The target is a DUF3574 domain-containing protein.

Target sequence: MEYTHISRIYFGMAIPSGGAVSKEDWAAFEAENIAAYFPDGYTVLPAEGAWRDTDTGQTIHEPTIVVEVAHDGSAQTQAAIRIVATIYKTLFHQQAVMVQTARAEVGFI

Starting nanobody, numbered sequentially rather than by an antibody scheme: DVQLQASGGGSVQAGGSLRLSCVASQNISDDVPMGWYRQVPGSQRERVALIYRDYTFYAGSVEGRFTISRDNAKNSIYLQMNNLKPEDSAVYYCRADGDNIYWGQGTQVTVSS

This is the structural model for those sequences.
């Protein structure tokens, strides 16, 4: 595989009905989805996000986990990214999951 | 609310074939990932195959032997299982990842050597 792209998937940890995605819930999601679809490797980055809730107009602050994947930009890989985001959105009742994809020169030294 | 009905399990000898069916109670968009999972007693469910739009994904242990397909006119997905092995014996479940996670009832597959 020639790595020509970097994608970042932004997983907000707040749950709109109340509460948050637990460490245990994240670990299960990561194992079943992230590791399964990106076996060549990925990076997990802890972060803090802020979003305007389009229904209320208020800013929501939440812990966020960012998963970064280097890949070849293939349609199969892009579908995998979309599937993982869709599953997370459903499991944890998210309004949306942000995905960023950019071209990049990726090397391993 | 979506209900899924899985069927088509049974007993076969090694090398045999089975076709599983999963029928949804209502139309499910191509943007809803659907898949087949299996579980052996004492283990967690594992994903065997998944379909999303025109893309299919398989566990390495079944790749080349199993084929997932979708028939939107019948609100159904299928799993064609060829060259079955004793280690494929499990309860098979279908799942849809729509506005909620929906599971079908299990269907037993037993492969004898």
């Amino acid at each position: 595989m020639e790595y020509t792209h970097i994608s970042r998937i932004y997983f907000g940890m707040a749950i709109p009905s109340g509460g948050a995605v637990s460490k245990e819930d994240w670990a299960a999601f990561e194992a079943e989805n992230i590791a399964a679809y990106f076996p060549d490797g990925y990076t997990v980055l802890p972060a803090e996000g802020a979003w305007r809730d389009t229904d209320t107009g208020q800013t929501i602050h939440e812990p966020t986990i960012v998963v970064e994947v280097a890949h070849d930009g293939s349609a199969q890989t892009q579908a995998a990214i979309r599937i993982v985001a869709t599953i997370y959105k459903t499991l944890f009742h998210q309004q949306a999951v942000m995905v960023q994809t950019a071209r990049a020169e990726v090397g391993f030294i | 609310d979506v209900q899924l009905q899985a069927s088509g399990g049974g007993s076969v000898q090694a090398g045999g074939s089975l076709r599983l069916s999963c029928v949804a109670s209502q139309n499910i968009s191509d943007d809803v990932p659907m898949g087949w999972y299996r579980q052996v007693p004492g283990s967690q469910r594992e994903r065997v195959a998944l379909i999303y739009r025109d893309y299919t994904f398989y566990a390495g242990s079944v790749e080349g032997r199993f084929t997932i397909s979708r028939d939107n006119a019948k609100n159904s997905i299928y799993l064609q299982m060829n060259n079955l092995k004793p280690e494929d014996s499990a309860v098979y479940y279908c799942r849809a990842d729509g506005d909620n996670i929906y599971w079908g009832q299990g269907t037993q597959v037993t492969v004898s050597s």

All structures and all shifts in binding are computed predictions, and none has been checked by experiment.

## Round 1: D97Y

The first change replaces D97, a binder CDR3 residue lying against target I87, with tyrosine. The variant outperforms the starting design in silico and becomes the current lead. Y97 still meets I87, while binder framework residues Y37 and R47 gain contacts with target E32. An uncharged ring probably suits the hydrophobic isoleucine better than a carboxylate, which is costly to remove from water.

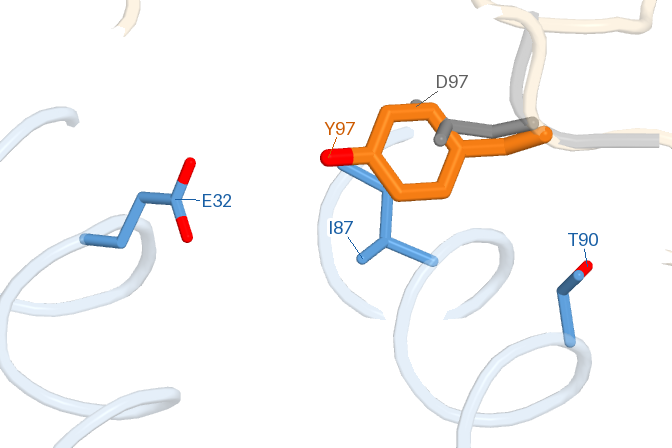
D97Y, with the old side chain in gray, the new one in orange and target E32, I87 and T90 in blue. These views use one predicted model apiece and draw its polar contacts as dashes; some don't hold up in repeat predictions, and the text doesn't count them.

## Round 2: F57L

Leucine replaces binder F57, whose ring extends from CDR2 to target Y37, Q76, A80 and I83. The result is a large predicted loss, and the change is dropped. The nanobody can no longer be placed reliably on the target. Leucine is also hydrophobic, so the size and flat shape of the ring may be what matters.

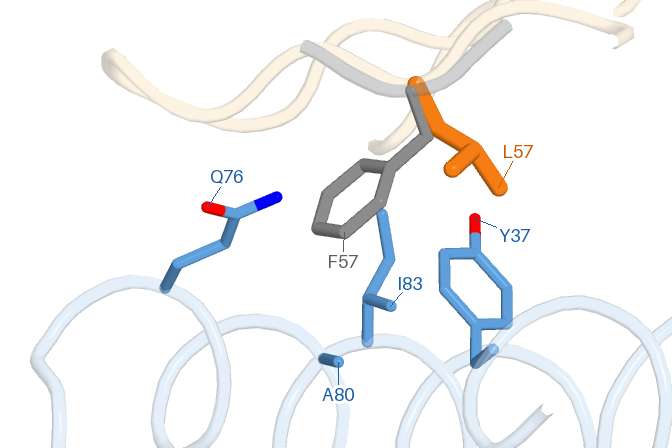
F57L among target Y37, Q76, A80 and I83.

## Round 3: D99G

Binder D99, a CDR3 residue with no consistent target contact, becomes glycine. Predicted binding is essentially unchanged, so the current lead stands. G99 only grazes target T90, and two contacts disappear: the backbone hydrogen bond from binder G98 to T90, and the packing of binder Y37 against target E32. The aspartate side chain apparently contributes little.

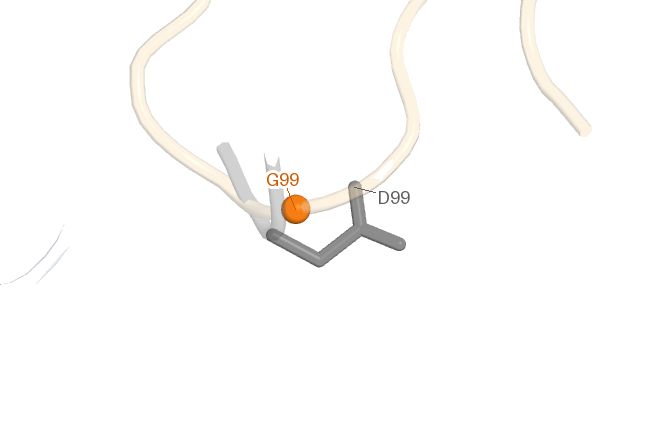
D99G, with no target residue near enough to show.

## Round 4: F57G

This change removes the binder side chain that rests on target Y37, Q76, A80 and I83. It is expected to reduce affinity sharply and is not kept. No dependable bound arrangement emerges. Glycine presumably leaves this largely nonpolar patch uncovered and may also loosen CDR2.

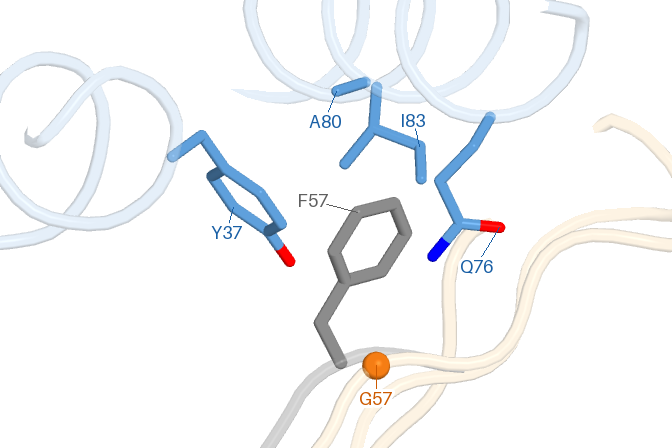
F57G beside target Y37, Q76, A80 and I83.

## Round 5: G98Y

Tyrosine replaces binder G98 in CDR3, which hydrogen-bonds to target T90 through its backbone. The variant is predicted to bind worse than the current lead and is set aside. Its position on the target is too uncertain for contacts to be assigned. A rigid aromatic side chain may be hard to accommodate in this part of the loop.

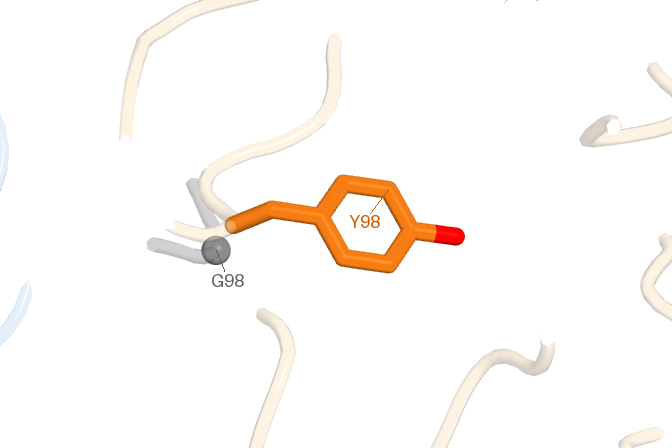
G98Y, with no target residue within drawing range.

## Round 6: G98L

The same glycine, with its backbone bond to target T90, now becomes leucine. The variant performs on a par with the current lead in silico, and G98 stays. L98 preserves the hydrogen bond, although binder Y37 stops packing against target E32. Glycine thus seems dispensable, but an aliphatic side chain finds nothing new to contact.

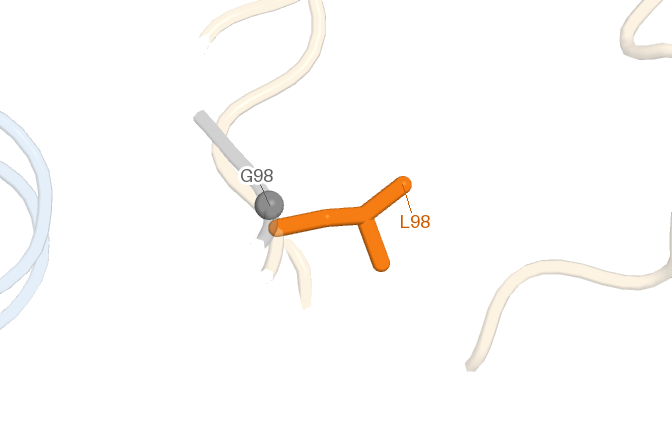
G98L, with no target residue close enough to appear.

## Round 7: F57I

Isoleucine takes the place of binder F57 and its ring against target Y37, Q76, A80 and I83. This design underperforms heavily in silico and is discarded. The modelled complex is unreliable. A likely explanation is that a compact, branched side chain cannot cover the surface that phenylalanine spans.

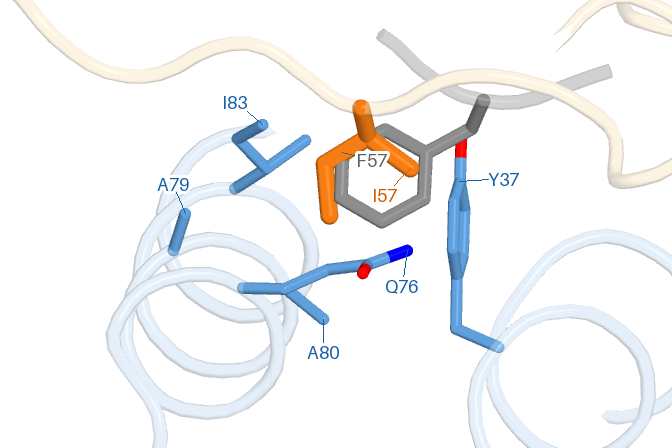
F57I with target Y37, Q76, A79, A80 and I83.

## Round 8: Y52K

Binder Y52 in CDR2, which leans on target R82 and I83, becomes lysine. The change is expected to reduce affinity, so tyrosine is retained. K52 keeps the I83 contact but loses R82, and binder R53 is no longer close to that arginine. Losing the ring and adding positive charge near R82 may outweigh any relief from separating the two arginines.

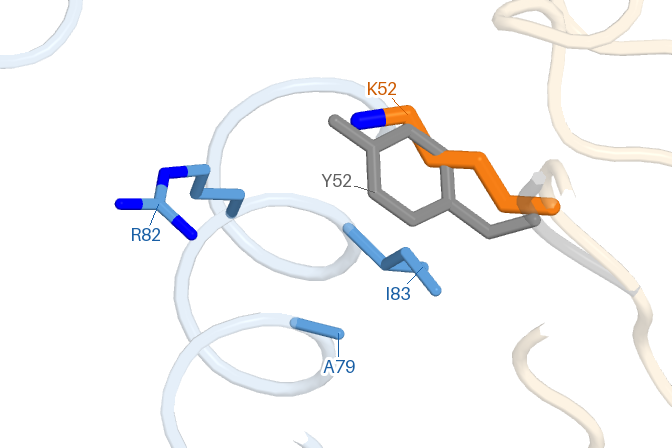
Y52K near target A79, R82 and I83.

## Round 9: Y52R

Arginine is next to replace binder Y52 against target R82 and I83. Predicted affinity stays about level, and the current lead is unchanged. R52 contacts only I83. Binder Y97 gains a backbone hydrogen bond to target T90, while the framework loses some contacts with target E32 and Y37. Charge alone therefore cannot explain the lysine result, and arginine's flat guanidinium group may partly stand in for the ring.

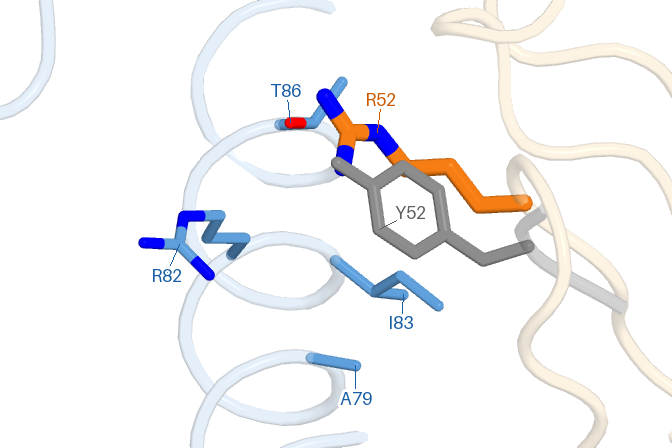
Y52R near target A79, R82, I83 and T86.

## Round 10: P33W

Binder P33 in CDR1 sits against target I83 and T86 and is changed to tryptophan. The variant is predicted to bind much worse and is not carried forward. It has no well-defined placement on the target. The bulky indole probably does not fit where proline approaches the helix, and the loop may also lose useful rigidity.

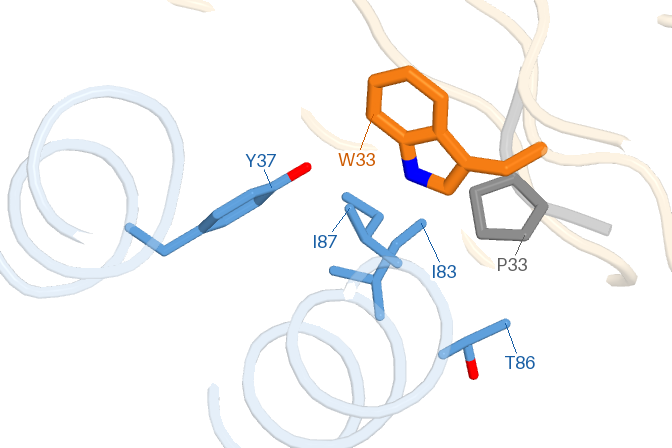
P33W with target Y37, I83, T86 and I87.

## Round 11: Y97L

Leucine replaces binder Y97, which contacts target I87. The predicted effect is neutral, and Y97 remains. L97 reaches target T86, I87 and T90, but binder P33 loses T86 and binder Y37 loses its contacts with target E32. These shifts may cancel, and they suggest that position 97 needs nonpolar bulk more than a ring in particular.

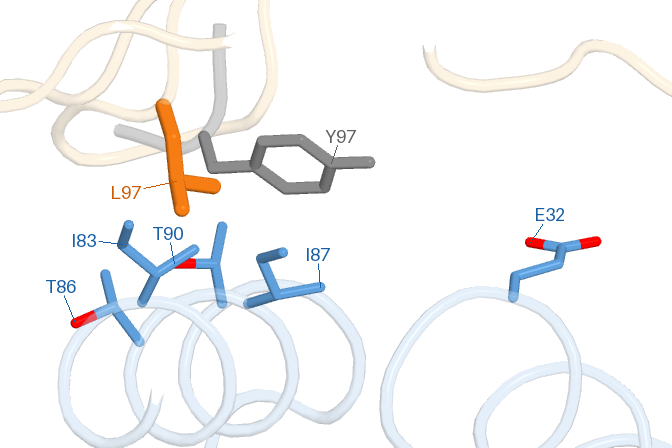
Y97L with target E32, I83, T86, I87 and T90.

## Round 12: I101R

Binder I101 in CDR3, in contact with target T90 and L91, becomes arginine. A predicted loss follows, and the change is rejected. No trustworthy bound structure is obtained. A long, charged side chain is plausibly a poor partner for the nonpolar surface around L91.

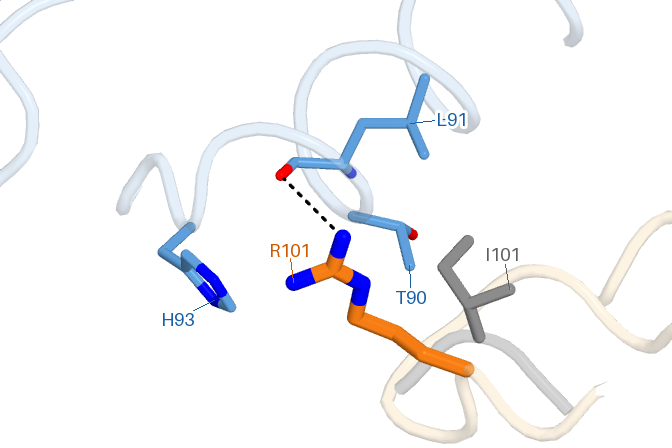
I101R beside target T90, L91 and H93.

## Round 13: Y55W

Tryptophan replaces binder Y55, a CDR2 residue covering target A75, Q76 and A79. The variant underperforms the current lead in silico and is dropped. W55 meets the same residues, but neighbouring binder T56 loses its backbone hydrogen bond to Q76. The larger ring may push the backbone out of bonding position.

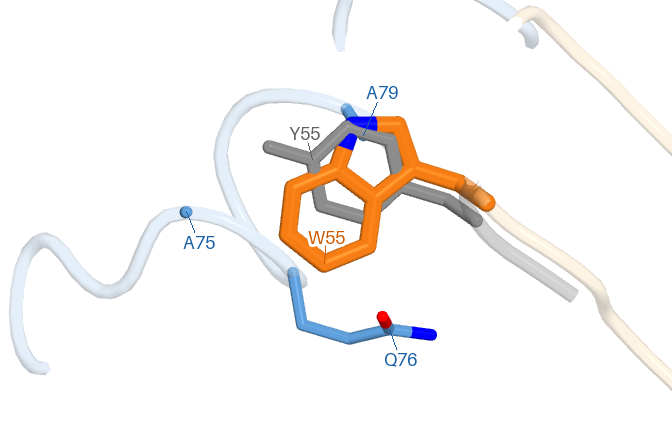
Y55W against target A75, Q76 and A79.

## Round 14: F57V

Binder F57, nestled among target Y37, Q76, A80 and I83, is changed to valine. The design is predicted to bind worse, so F57 stays. V57 makes no lasting contact and the nanobody shifts. Binder D31 and P33 now engage target R82 and binder Y52 reaches target A75, while contacts with target T86 and E32 are lost. Valine appears too short to anchor the original arrangement.

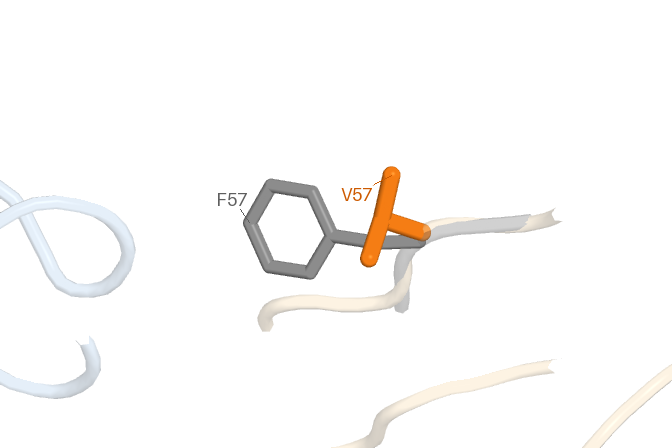
F57V, with the old binder superimposed on the new pose and no target residue near enough to draw.

## Round 15: Y55F

This change removes the hydroxyl from binder Y55, which lies over target A75, Q76 and A79. It is expected to enhance affinity and joins D97Y in the current lead. F55 keeps the same partners, and binder Y37 ceases to pack against target E32, so the contacts do not explain the gain. A less polar ring of similar size may better suit the two alanines.

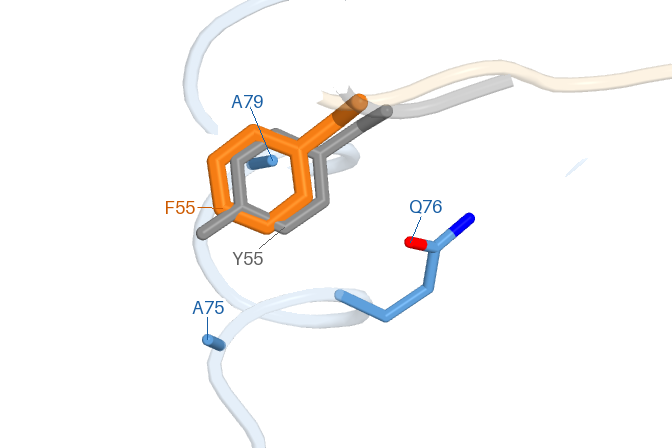
Y55F against target A75, Q76 and A79.

## Round 16: R53E

Glutamate replaces binder R53 in CDR2, whose positive charge sits close to target R82. The variant is predicted to bind better and becomes the current lead. E53 forms a salt bridge with R82, with no other contact changing. Turning repulsion into attraction is the likely source of the gain.

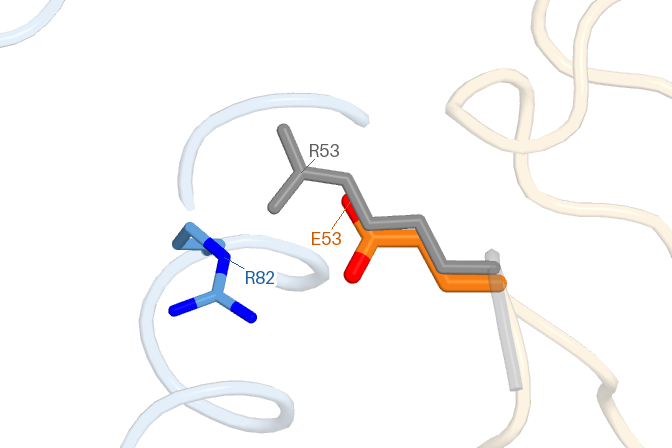
R53E next to target R82.

## Round 17: G98F

Binder G98, bonded through its backbone to target T90, becomes phenylalanine. The predicted loss is large, and glycine is kept. F98 merely brushes T90, without the hydrogen bond. The salt bridge to target E32 passes from binder R47 to binder R95, and binder L50 loses target Y37. As with tyrosine, an aromatic ring here seems to disturb how the nanobody sits.

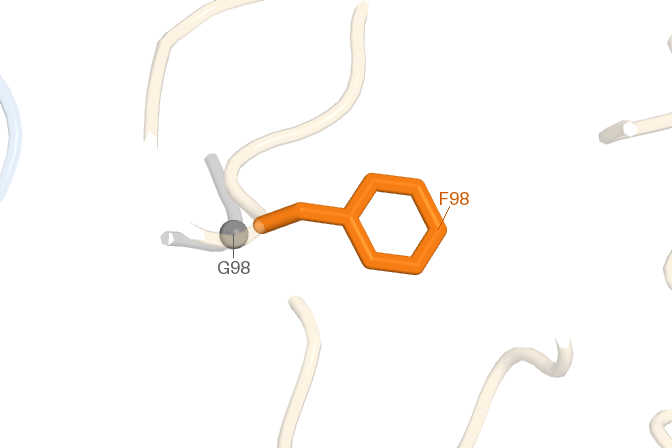
G98F, with no target residue close enough to include.

## Round 18: I101V

Valine shortens binder I101, which in the current lead rests on target L91. The variant outperforms that lead in silico, and the change is carried forward. V101 makes only glancing contact with target T90 and L91, so added packing does not account for the result. A smaller nonpolar residue may let CDR3 settle more easily.

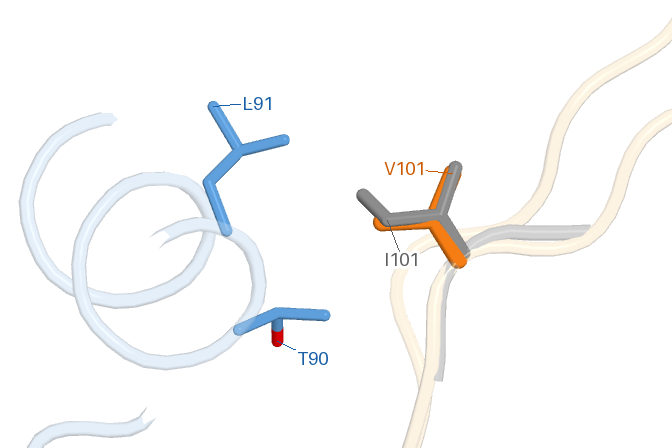
I101V beside target T90 and L91.

## Round 19: F57G

Glycine again replaces binder F57, which in the updated lead contacts target Y37, Q76, A79, A80 and I83. The change is expected to reduce affinity greatly and is not adopted. G57 has no stable partner. Binder F55 leaves target A75 and A79 for target Y37, and binder R47 loses its salt bridge to target E32. New packing by binder P33 and V101 apparently cannot make up for the missing ring.

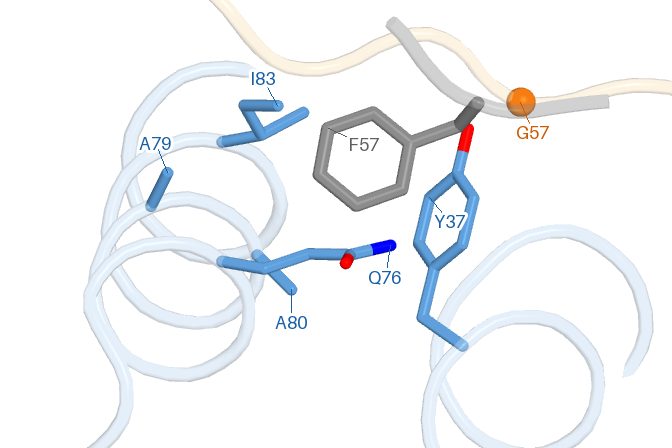
F57G among target Y37, Q76, A79, A80 and I83.

## Final design and target preferences

The best design carries R53E, Y55F, D97Y and I101V and is predicted to bind far better than the starting nanobody.

Final sequence: DVQLQASGGGSVQAGGSLRLSCVASQNISDDVPMGWYRQVPGSQRERVALIYEDFTFYAGSVEGRFTISRDNAKNSIYLQMNNLKPEDSAVYYCRAYGDNVYWGQGTQVTVSS

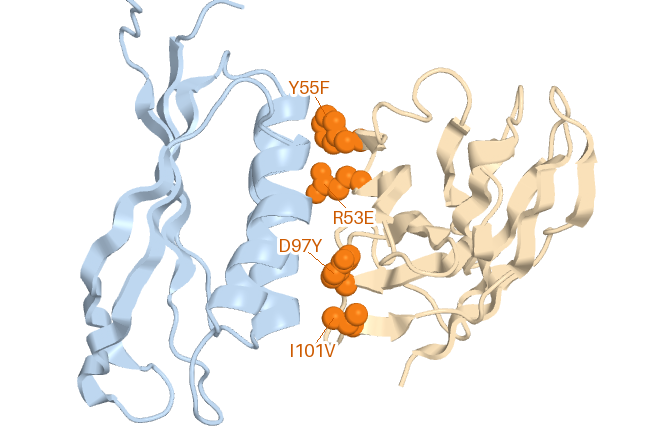
The final complex, with the target in pale blue, the binder in pale orange and the side chains changed by R53E, Y55F, D97Y and I101V as orange spheres.

The predictions favor a binder that covers the target's helical face from A75 to L91, together with target Y37, using closely fitted nonpolar side chains. Binder F57 is the clearest anchor, since leucine, isoleucine, valine and glycine all bring predicted losses. Nearby, position 55 favors phenylalanine over tyrosine and tryptophan, and position 53 favors a negative charge opposite target R82. Binder position 52 accepts tyrosine or arginine more readily than lysine.

In CDR3, the predictions favor tyrosine or leucine at 97 against target I87, glycine or leucine at 98 with a backbone hydrogen bond to target T90, and a small nonpolar residue at 101. Polar contacts complete the modelled interface, although their positions were never varied: binder Y37 bonds to target E32, binder R47 to target E32, N33 and Y37, and the backbone of binder T56 to target Q76.

The binder features that the predictions disfavor are loss of the ring at 57, tryptophan at 33 or 55, aromatic residues at 98, aspartate at 97, lysine at 52 and arginine at 53 or 101.